Client: The target is a response regulator receiver domain-containing protein from Hyphomicrobiales.

Target sequence: MPIAVLVVEDEALVRFDIADYLAENGFEVHEAASADQALKILEAVPEIRLLFTDIDMPGSMDGLKLSAAVRERWPPVRIIVTSGNRIAATADLPPGSLFVAKPYVPADIARSMQGLLTGGAV

Starting minibinder: SLSYEEVKVLTQEYLRLAAEFEARIRAKARAQARPPEAVMSPADRRTKRELQAFKAFIEREAALLQ

The predicted pose of the binder on its target:
Amino acid sequence: MPIAVLVVEDEALVRFDIADYLAENGFEVHEAASADQALKILEAVPEIRLLFTDIDMPGSMDGLKLSAAVRERWPPVRIIVTSGNRIAATADLPPGSLFVAKPYVPADIARSMQGLLTGGAV
Amino acid sequence: SLSYEEVKVLTQEYLRLAAEFEARIRAKARAQARPPEAVMSPADRRTKRELQAFKAFIEREAALLQ
């Protein structure tokens, strides 16, 4: 069964590109343009195992707030965060989360997702 | 209107061109020790406007597919 992932990105073409790549590479992809939309999708689709989110969304705080909310409300969901303007160490993100600097290539995101699914700590 | 595959190809082309433009402006800014907006020539500003128009066109076509 394909692994369900949620892509949260306010830039429509960036969201389209990464979502298309992930779908072609065997993921069941859900898309959100905002943190609010992402939360509604997470409530509706309990099968989601991974979140990929851009924290450079409107006000950047929305992406960080989303990550914190997801860790609190859906602890099993693994998180990948991307940004172009912020240096973030793993210690500044939920434990087990990854940070990817922009610009990214979609293949690196897919590889990170596979790594989180197979390399997770007990 | 464009097909899904045409939107996909144009999206990838736009993202590559935008990244190349951003990289050129950042390098120019670094070389002159000035902010990016200060180093943009009239040709650079024209290229930026053209990229924005290309982006808007693709976004509209992508929305029609949904």
């Amino acid at each position: 069964m394909p692994i369900a992932v949620l892509v949260v990105e306010d830039e429509a073409l960036v969201r389209f590109d990464i979502a298309d790549y992930l779908a072609e590479n065997g993921f069941e992809v859900h898309e959100a343009a905002s943190a609010d939309q992402a939360l509604k999708i997470l409530e509706a689709v309990p099968e989601i195992r991974l979140l990929f989110t851009d924290i450079d969304m409107p006000g950047s705080m929305d992406g960080l707030k989303l990550s914190a909310a997801v860790r609190e409300r859906w602890p099993p969901v693994r998180i990948i965060v991307t940004s172009g303007n912020r240096i973030a160490a793993t210690a500044d993100l939920p434990p087990g989360s990854l940070f990817v600097a922009k610009p990214y290539v979609p293949a690196d995101i897919a590889r990170s997702m596979q790594g989180l699914l197979t390399g997770g700590a007990v | 209107s464009l097909s899904y595959e045409e939107v996909k190809v144009l999206t990838q082309e736009y993202l590559r061109l935008a990244a190349e433009f951003e990289a050129r402006i950042r390098a120019k800014a670094r070389a002159q020790a000035r902010p990016p907006e200060a180093v943009m020539s009239p040709a650079d500003r024209r290229t930026k406007r053209e990229l924005q128009a290309f982006k808007a066109f693709i976004e509209r076509e992508a929305a029609l597919l949904q």

Consultant: Nothing here is measured; every structure and every effect on binding comes from a structure prediction model.

Client: The first trial is p.Lys55Gly/p.Ile58Arg, in the binder's second helix. Lys55 grazes target Glu11 and Leu13, and Ile58 rests against that leucine. What is the net effect on binding?

Consultant: A predicted net loss, so the starting design remains the parent. The variant has no reliable placement on the target. Arginine may suit the leucine poorly, or glycine may loosen the helix.

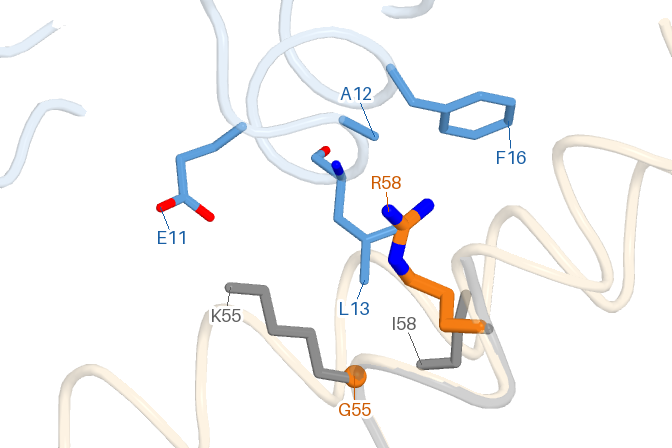
Binder p.Lys55Gly/p.Ile58Arg laid onto the parent's pose, with old side chains gray, new ones orange, and target Glu11, Ala12, Leu13 and Phe16 blue. Dashes in these pictures mark polar contacts in a single prediction; the text follows the consensus of the predictions, so the two can differ.

Client: Binder Gln12, in the first helix, only brushes target Asp17, and binder Lys55 is similarly peripheral. Is p.Gln12Phe/p.Lys55Leu worse at binding than the parent?

Consultant: Yes, it is predicted to be worse, and its position is uncertain. Both mutations put hydrophobic groups near target acids, a plausible mismatch, though neither is tested alone.

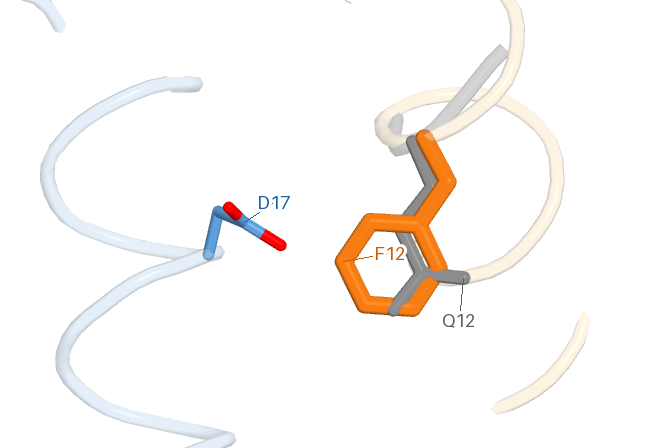
Binder p.Gln12Phe on the parent's pose, beside target Asp17.

Client: In the binder's first helix, Val7 contacts target Phe16, and Thr11 contacts target Leu13 and Phe16. Does p.Val7Glu/p.Thr11Tyr hurt binding?

Consultant: Yes, it hurts modelled binding, and no dependable complex emerges. A charge beside the phenylalanine, or a bulky ring in threonine's place, could disrupt this hydrophobic patch.

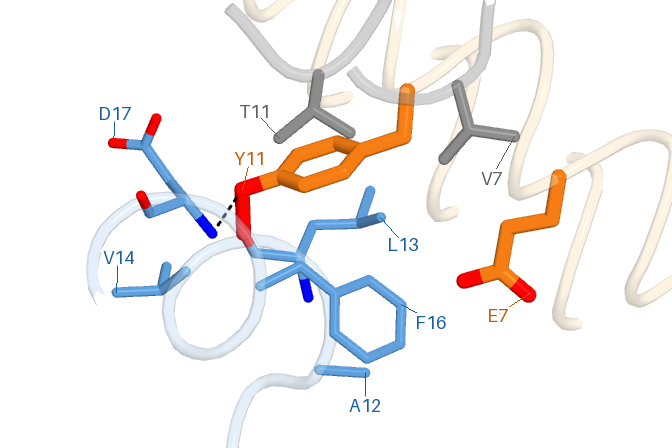
Binder p.Val7Glu/p.Thr11Tyr with target Leu13, Phe16 and their neighbours.

Client: Binder Ala18, further along that helix, has no steady target contact. Should p.Ala18Arg go into the affinity-maturation round?

Consultant: Yes; it is predicted to boost binding, and this variant becomes the parent. Arg18 forms a salt bridge with Glu11 in a target loop. The long, positive side chain apparently reaches an acid that alanine cannot.

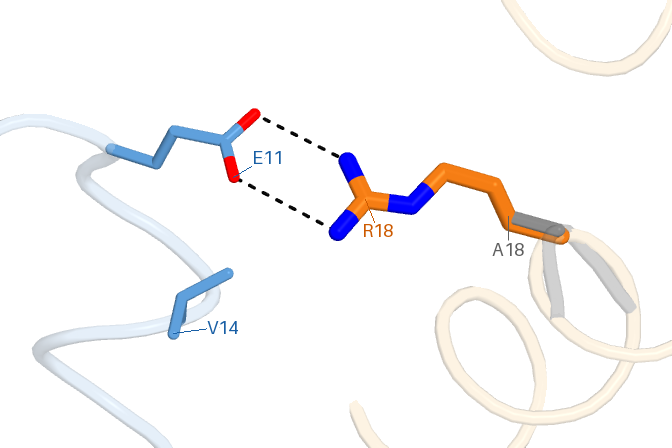
Binder p.Ala18Arg with target Glu11 and Val14.

Client: Binder Tyr4, early in the first helix, lies against target Phe16 and Asp20 and hydrogen-bonds to the latter. What is the net effect of p.Tyr4Arg?

Consultant: A large loss in predicted binding, with no trustworthy pose. Arginine could in principle pair with the aspartate, but it probably cannot replace the ring's packing.

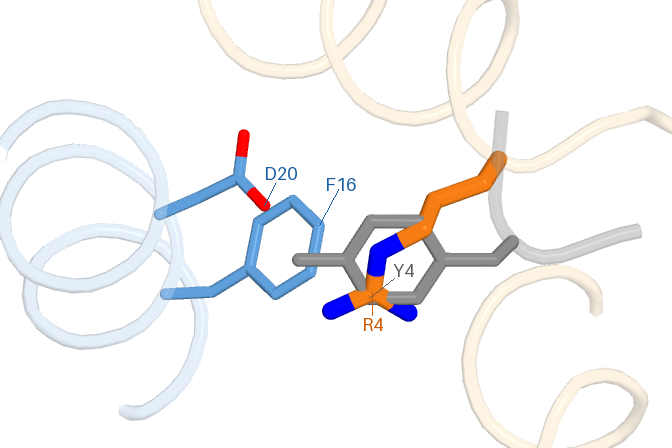
Binder p.Tyr4Arg with target Phe16 and Asp20.

Client: And p.Tyr4His, replacing that same packed, hydrogen-bonded tyrosine? Is it worse than the parent?

Consultant: Yes, computed binding is worse, though by less than with arginine. His4 keeps the contact with target Phe16 and the hydrogen bond to Asp20, but no longer packs against the aspartate. The smaller ring seems to do only part of the job.

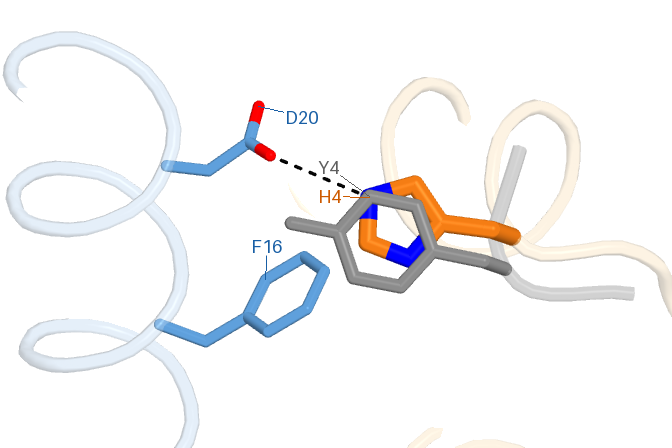
Binder p.Tyr4His with target Phe16 and Asp20.

Client: The mutation p.Gln12Asn shortens the binder glutamine that skims target Asp17. Does it hurt binding?

Consultant: Yes, severely in the prediction, which cannot place the binder with confidence. The parent's faint contact does not explain so large an effect from removing one methylene group.

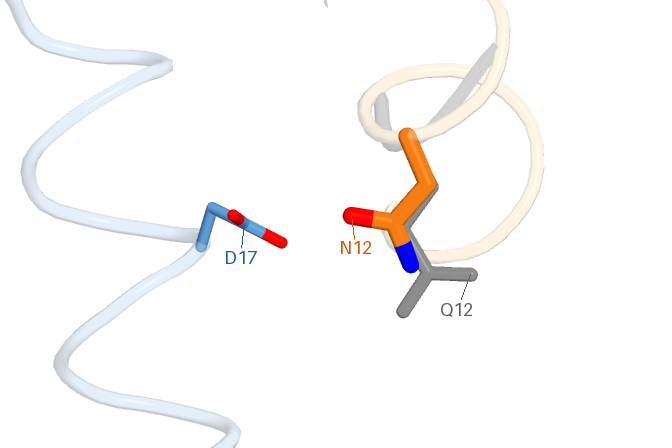
Binder p.Gln12Asn overlaid on the parent's pose, near target Asp17.

Client: Binder Tyr4 engages target Phe16 and Asp20, while binder Arg18 pairs with target Glu11. Should p.Tyr4Lys/p.Arg18Asn go into affinity maturation?

Consultant: No; it is expected to undermine binding badly, and no clear docking emerges. Losing both the ring and the salt bridge probably weakens the first helix's hold at two widely spaced points.

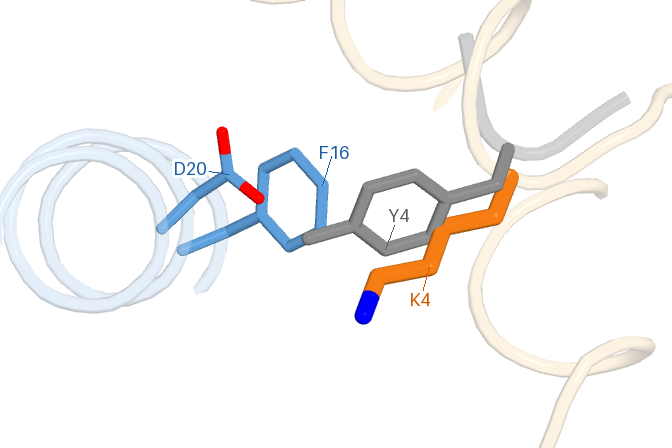
Binder p.Tyr4Lys with target Phe16 and Asp20.

Client: Midway along the binder's first helix, Tyr14 touches target Leu13, and Leu15 touches target Val14 and Asp17. What is the net effect of p.Tyr14Leu/p.Leu15Gln?

Consultant: A large net loss in modelled binding, with the interface unresolved. A smaller residue at 14 and a polar one at 15 may cover the target's hydrophobic side chains less well, but their effects cannot be separated.

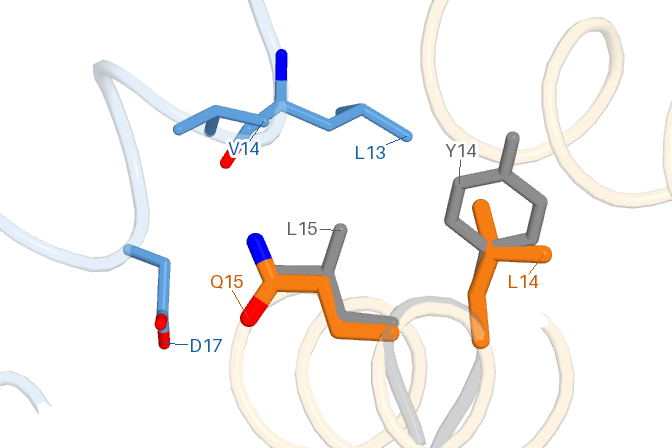
Binder p.Tyr14Leu/p.Leu15Gln on the parent's pose, with target Leu13, Val14 and Asp17.

Client: Binder Lys8 lies along target Phe16 and Asp20 and forms salt bridges with Asp20 and Glu24. Binder Arg18 bridges to target Glu11. Is p.Lys8Gly/p.Arg18Glu worse than the parent?

Consultant: Yes, far worse by prediction, with no settled pose. Glycine removes the side chain that supplies both packing and charge, and glutamate likely repels target Glu11.

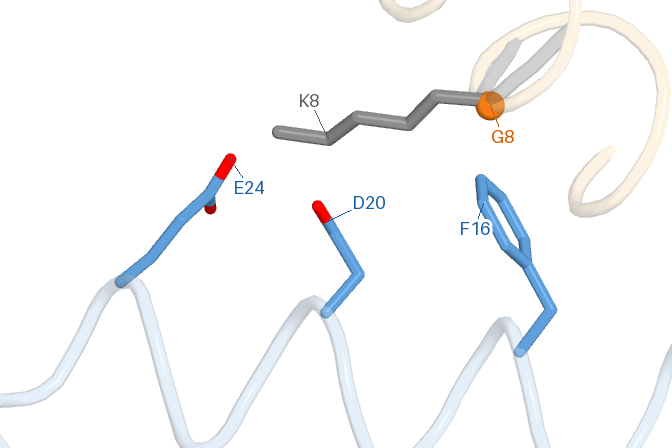
Binder p.Lys8Gly on the parent's pose, with target Phe16, Asp20 and Glu24.

Client: Binder Thr11 sits against target Leu13 and Phe16. Does p.Thr11Lys hurt binding?

Consultant: Yes, predicted binding falls sharply, and the placement becomes unreliable. This spot probably needs a compact, uncharged residue, which would also fit the earlier trial with tyrosine here.

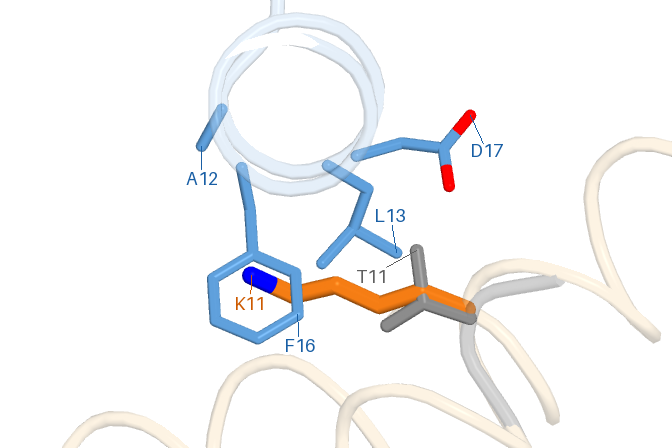
Binder p.Thr11Lys on the parent's pose, among target Ala12, Leu13, Phe16 and Asp17.

Client: Binder Leu15 contacts target Val14 and Asp17, a helical turn from the Arg18 salt bridge. Does p.Leu15Gln/p.Arg18Asn belong in the maturation round?

Consultant: No; it is predicted to weaken binding greatly, leaving no credible pose. Neutral amides presumably replace neither leucine's hydrophobic surface nor arginine's charge.

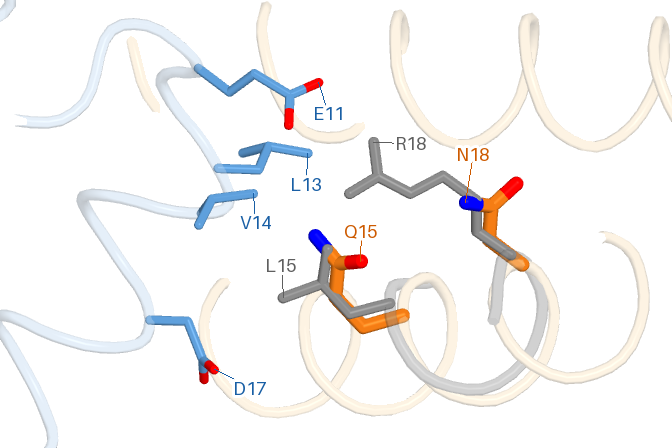
Binder p.Leu15Gln/p.Arg18Asn on the parent's pose, with target Glu11, Leu13, Val14 and Asp17.

Client: On the binder's second helix, Lys55 grazes target Leu13 and Glu59 packs against it. What is the net effect of p.Lys55Gly/p.Glu59Asp?

Consultant: A large computed loss of binding, without a well-defined complex. Aspartate keeps the charge but may be too short to reach the leucine, and glycine may again destabilize the helix.

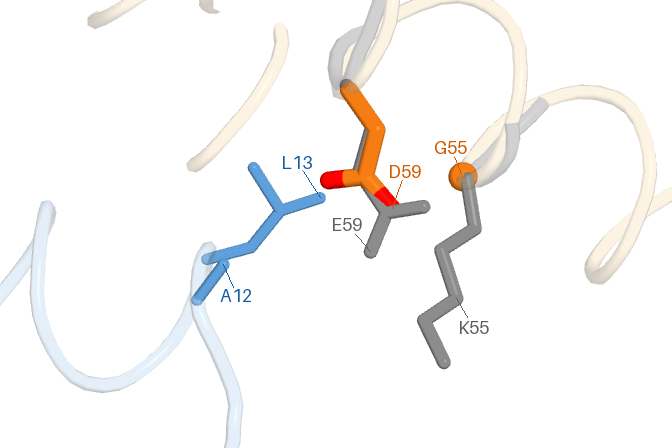
Binder p.Lys55Gly/p.Glu59Asp on the parent's pose, beside target Ala12 and Leu13.

Client: Binder Val7 meets target Phe16, and binder Glu59 meets target Leu13. Is p.Val7Leu/p.Glu59Tyr worse at binding than the parent?

Consultant: Yes, it is expected to be much worse, and its contacts cannot be assigned reliably. Both replacements are larger, so crowding at either site is possible.

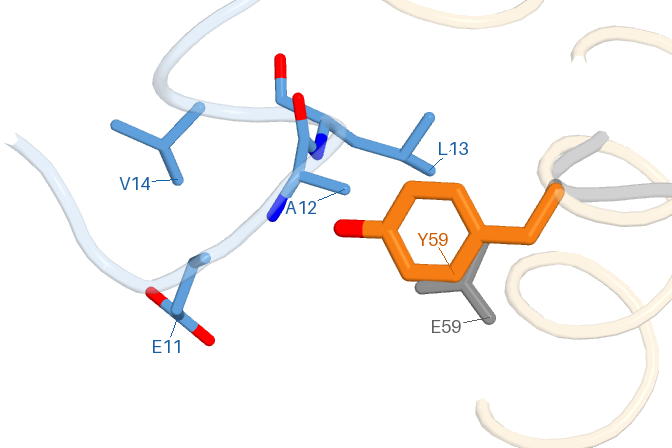
Binder p.Glu59Tyr on the parent's pose, with target Glu11, Ala12, Leu13 and Val14.

Client: Binder Lys8 pairs with target Asp20 and Glu24, and binder Arg18 with target Glu11. Does p.Lys8Arg/p.Arg18Glu hurt binding?

Consultant: Yes, modelled binding suffers heavily, with no convincing pose. Since position 8 stays positive, the charge reversal at 18 is the likelier cause, though Arg8 is not tested alone.

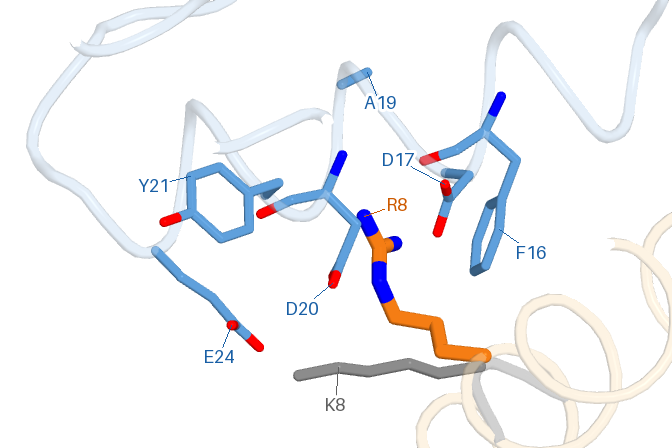
Binder p.Lys8Arg on the parent's pose, with target residues including Phe16, Asp20 and Glu24.

Client: Binder Gln12 hardly reaches target Asp17, and Ala62, in the binder's second helix, makes no steady contact. Should p.Gln12Arg/p.Ala62Leu go into affinity maturation?

Consultant: Yes; it is predicted to boost binding greatly, and both mutations join Arg18 in the parent. Arg12 forms salt bridges with target Asp17, Asp20 and Glu24, while Leu62 packs against target Phe16. Binder Lys55 also gains a bridge to target Glu11. Better charge matching and added hydrophobic contact may both contribute, so neither mutation gets sole credit.

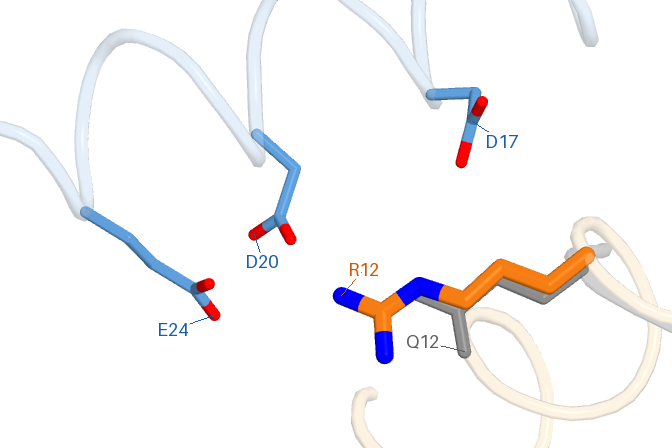
Binder p.Gln12Arg with target Asp17, Asp20 and Glu24.

Client: Binder Leu15 rests on target Val14 and Asp17, and binder Leu62 on target Phe16. What is the net effect of p.Leu15Phe/p.Leu62Tyr?

Consultant: A large net loss in predicted binding. Both rings keep those contacts, and Phe15 adds target Leu13. However, binder Thr11 and Tyr14 lose that leucine, Thr11 picks up target Asp17, and the bridge from binder Arg18 to target Glu11 disappears. The extra bulk seems to shift the binder at the expense of existing contacts.

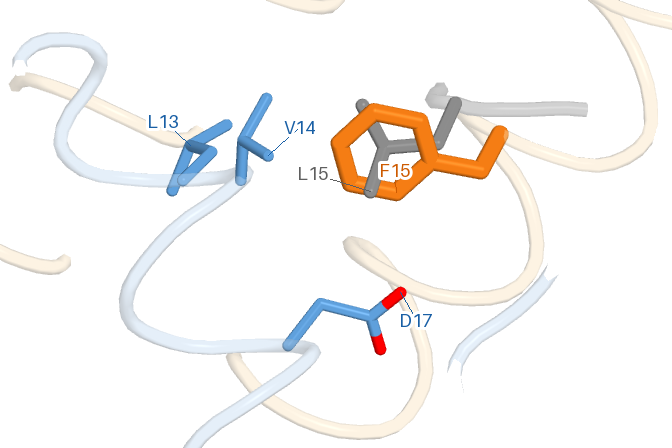
Binder p.Leu15Phe with target Leu13, Val14 and Asp17.

Client: Take p.Leu15Arg/p.Glu59Met, which replaces that same Leu15 and the binder glutamate lying against target Leu13. Is it worse than the parent?

Consultant: Yes, computed binding is far worse, and the pose is indeterminate. Despite target Asp17 nearby, arginine may fit poorly against target Val14; the methionine could also contribute.

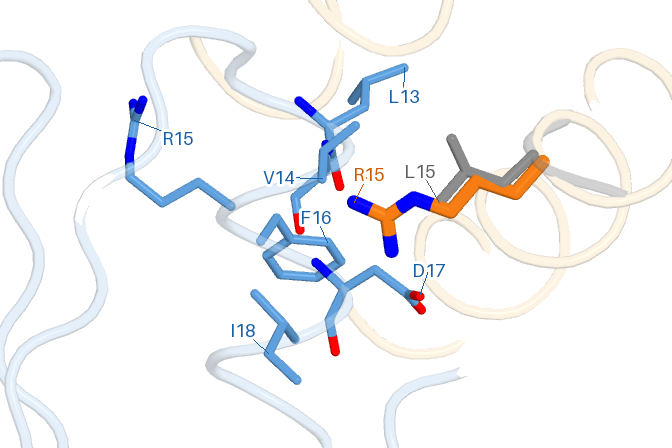
Binder p.Leu15Arg on the parent's pose, with target residues including Leu13, Val14 and Asp17.

Client: Glu5, in the binder's first helix, has no steady target contact, while Ile58, in the second, touches target Leu13. Does p.Glu5Arg/p.Ile58Leu hurt binding?

Consultant: No, it is predicted to help, and both mutations are kept. Arg5 still makes no steady contact, and Leu58 still touches target Leu13. Elsewhere, binder Arg12 gains packing against target Asp17, and binder Leu62 against target Ala12. Leucine's shape may seat the helices better, or the added positive charge may suit this acidic surface; the contacts do not settle which.

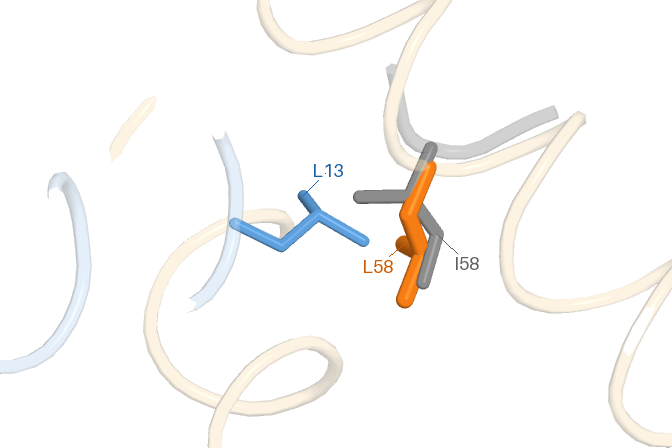
Binder p.Ile58Leu with target Leu13.

Client: Which design is best overall?

Consultant: The one carrying p.Glu5Arg/p.Gln12Arg/p.Ala18Arg/p.Ile58Leu/p.Ala62Leu. It is predicted to bind far better than the start, with a confidently modelled interface.

Its sequence: SLSYREVKVLTREYLRLRAEFEARIRAKARAQARPPEAVMSPADRRTKRELQAFKAFLERELALLQ

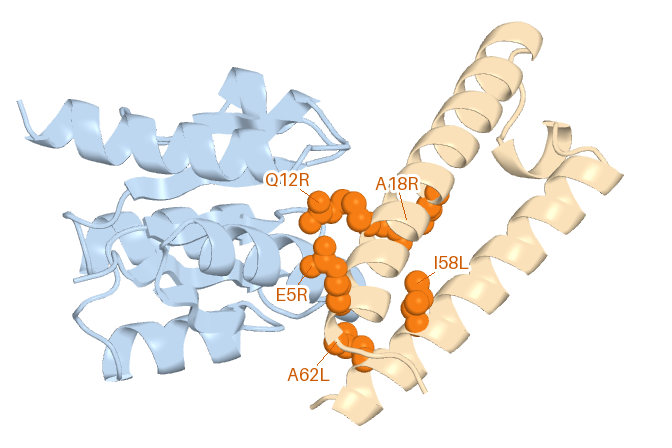
The whole final complex, with the target pale blue, the binder pale orange, and side chains that differ from the start as orange spheres.

Client: What does this target want from a binder?

Consultant: The predictions favor a closely fitted cover over target Leu13 and Phe16. Binder Val7, Thr11, Tyr14, Leu58, Glu59 and Leu62 supply it, with Leu15 alongside on target Val14 and Asp17, and binder Ala19 against target Pro103. At binder position 4, tyrosine does best among the residues tried, probably because it combines ring packing with a hydrogen bond to target Asp20.

Around that patch, they favor long, positive side chains facing the target's acids. In the best design, binder Lys8 pairs with target Asp20 and Glu24, Arg12 with target Asp17, and Arg18 with target Glu11. Of the retained mutations, only p.Ala18Arg shows its predicted benefit in isolation.

The predictions argue against lysine at binder position 11, asparagine at 12 and losing the ring at 4. Less directly, the paired mutations warn against an acid or amide at 18, glycine at 8 or 55, polar residues at 15, and bulky rings at 11, 15, 59 or 62. Positive charge seems useful where it can reach an acid without displacing the hydrophobic packing.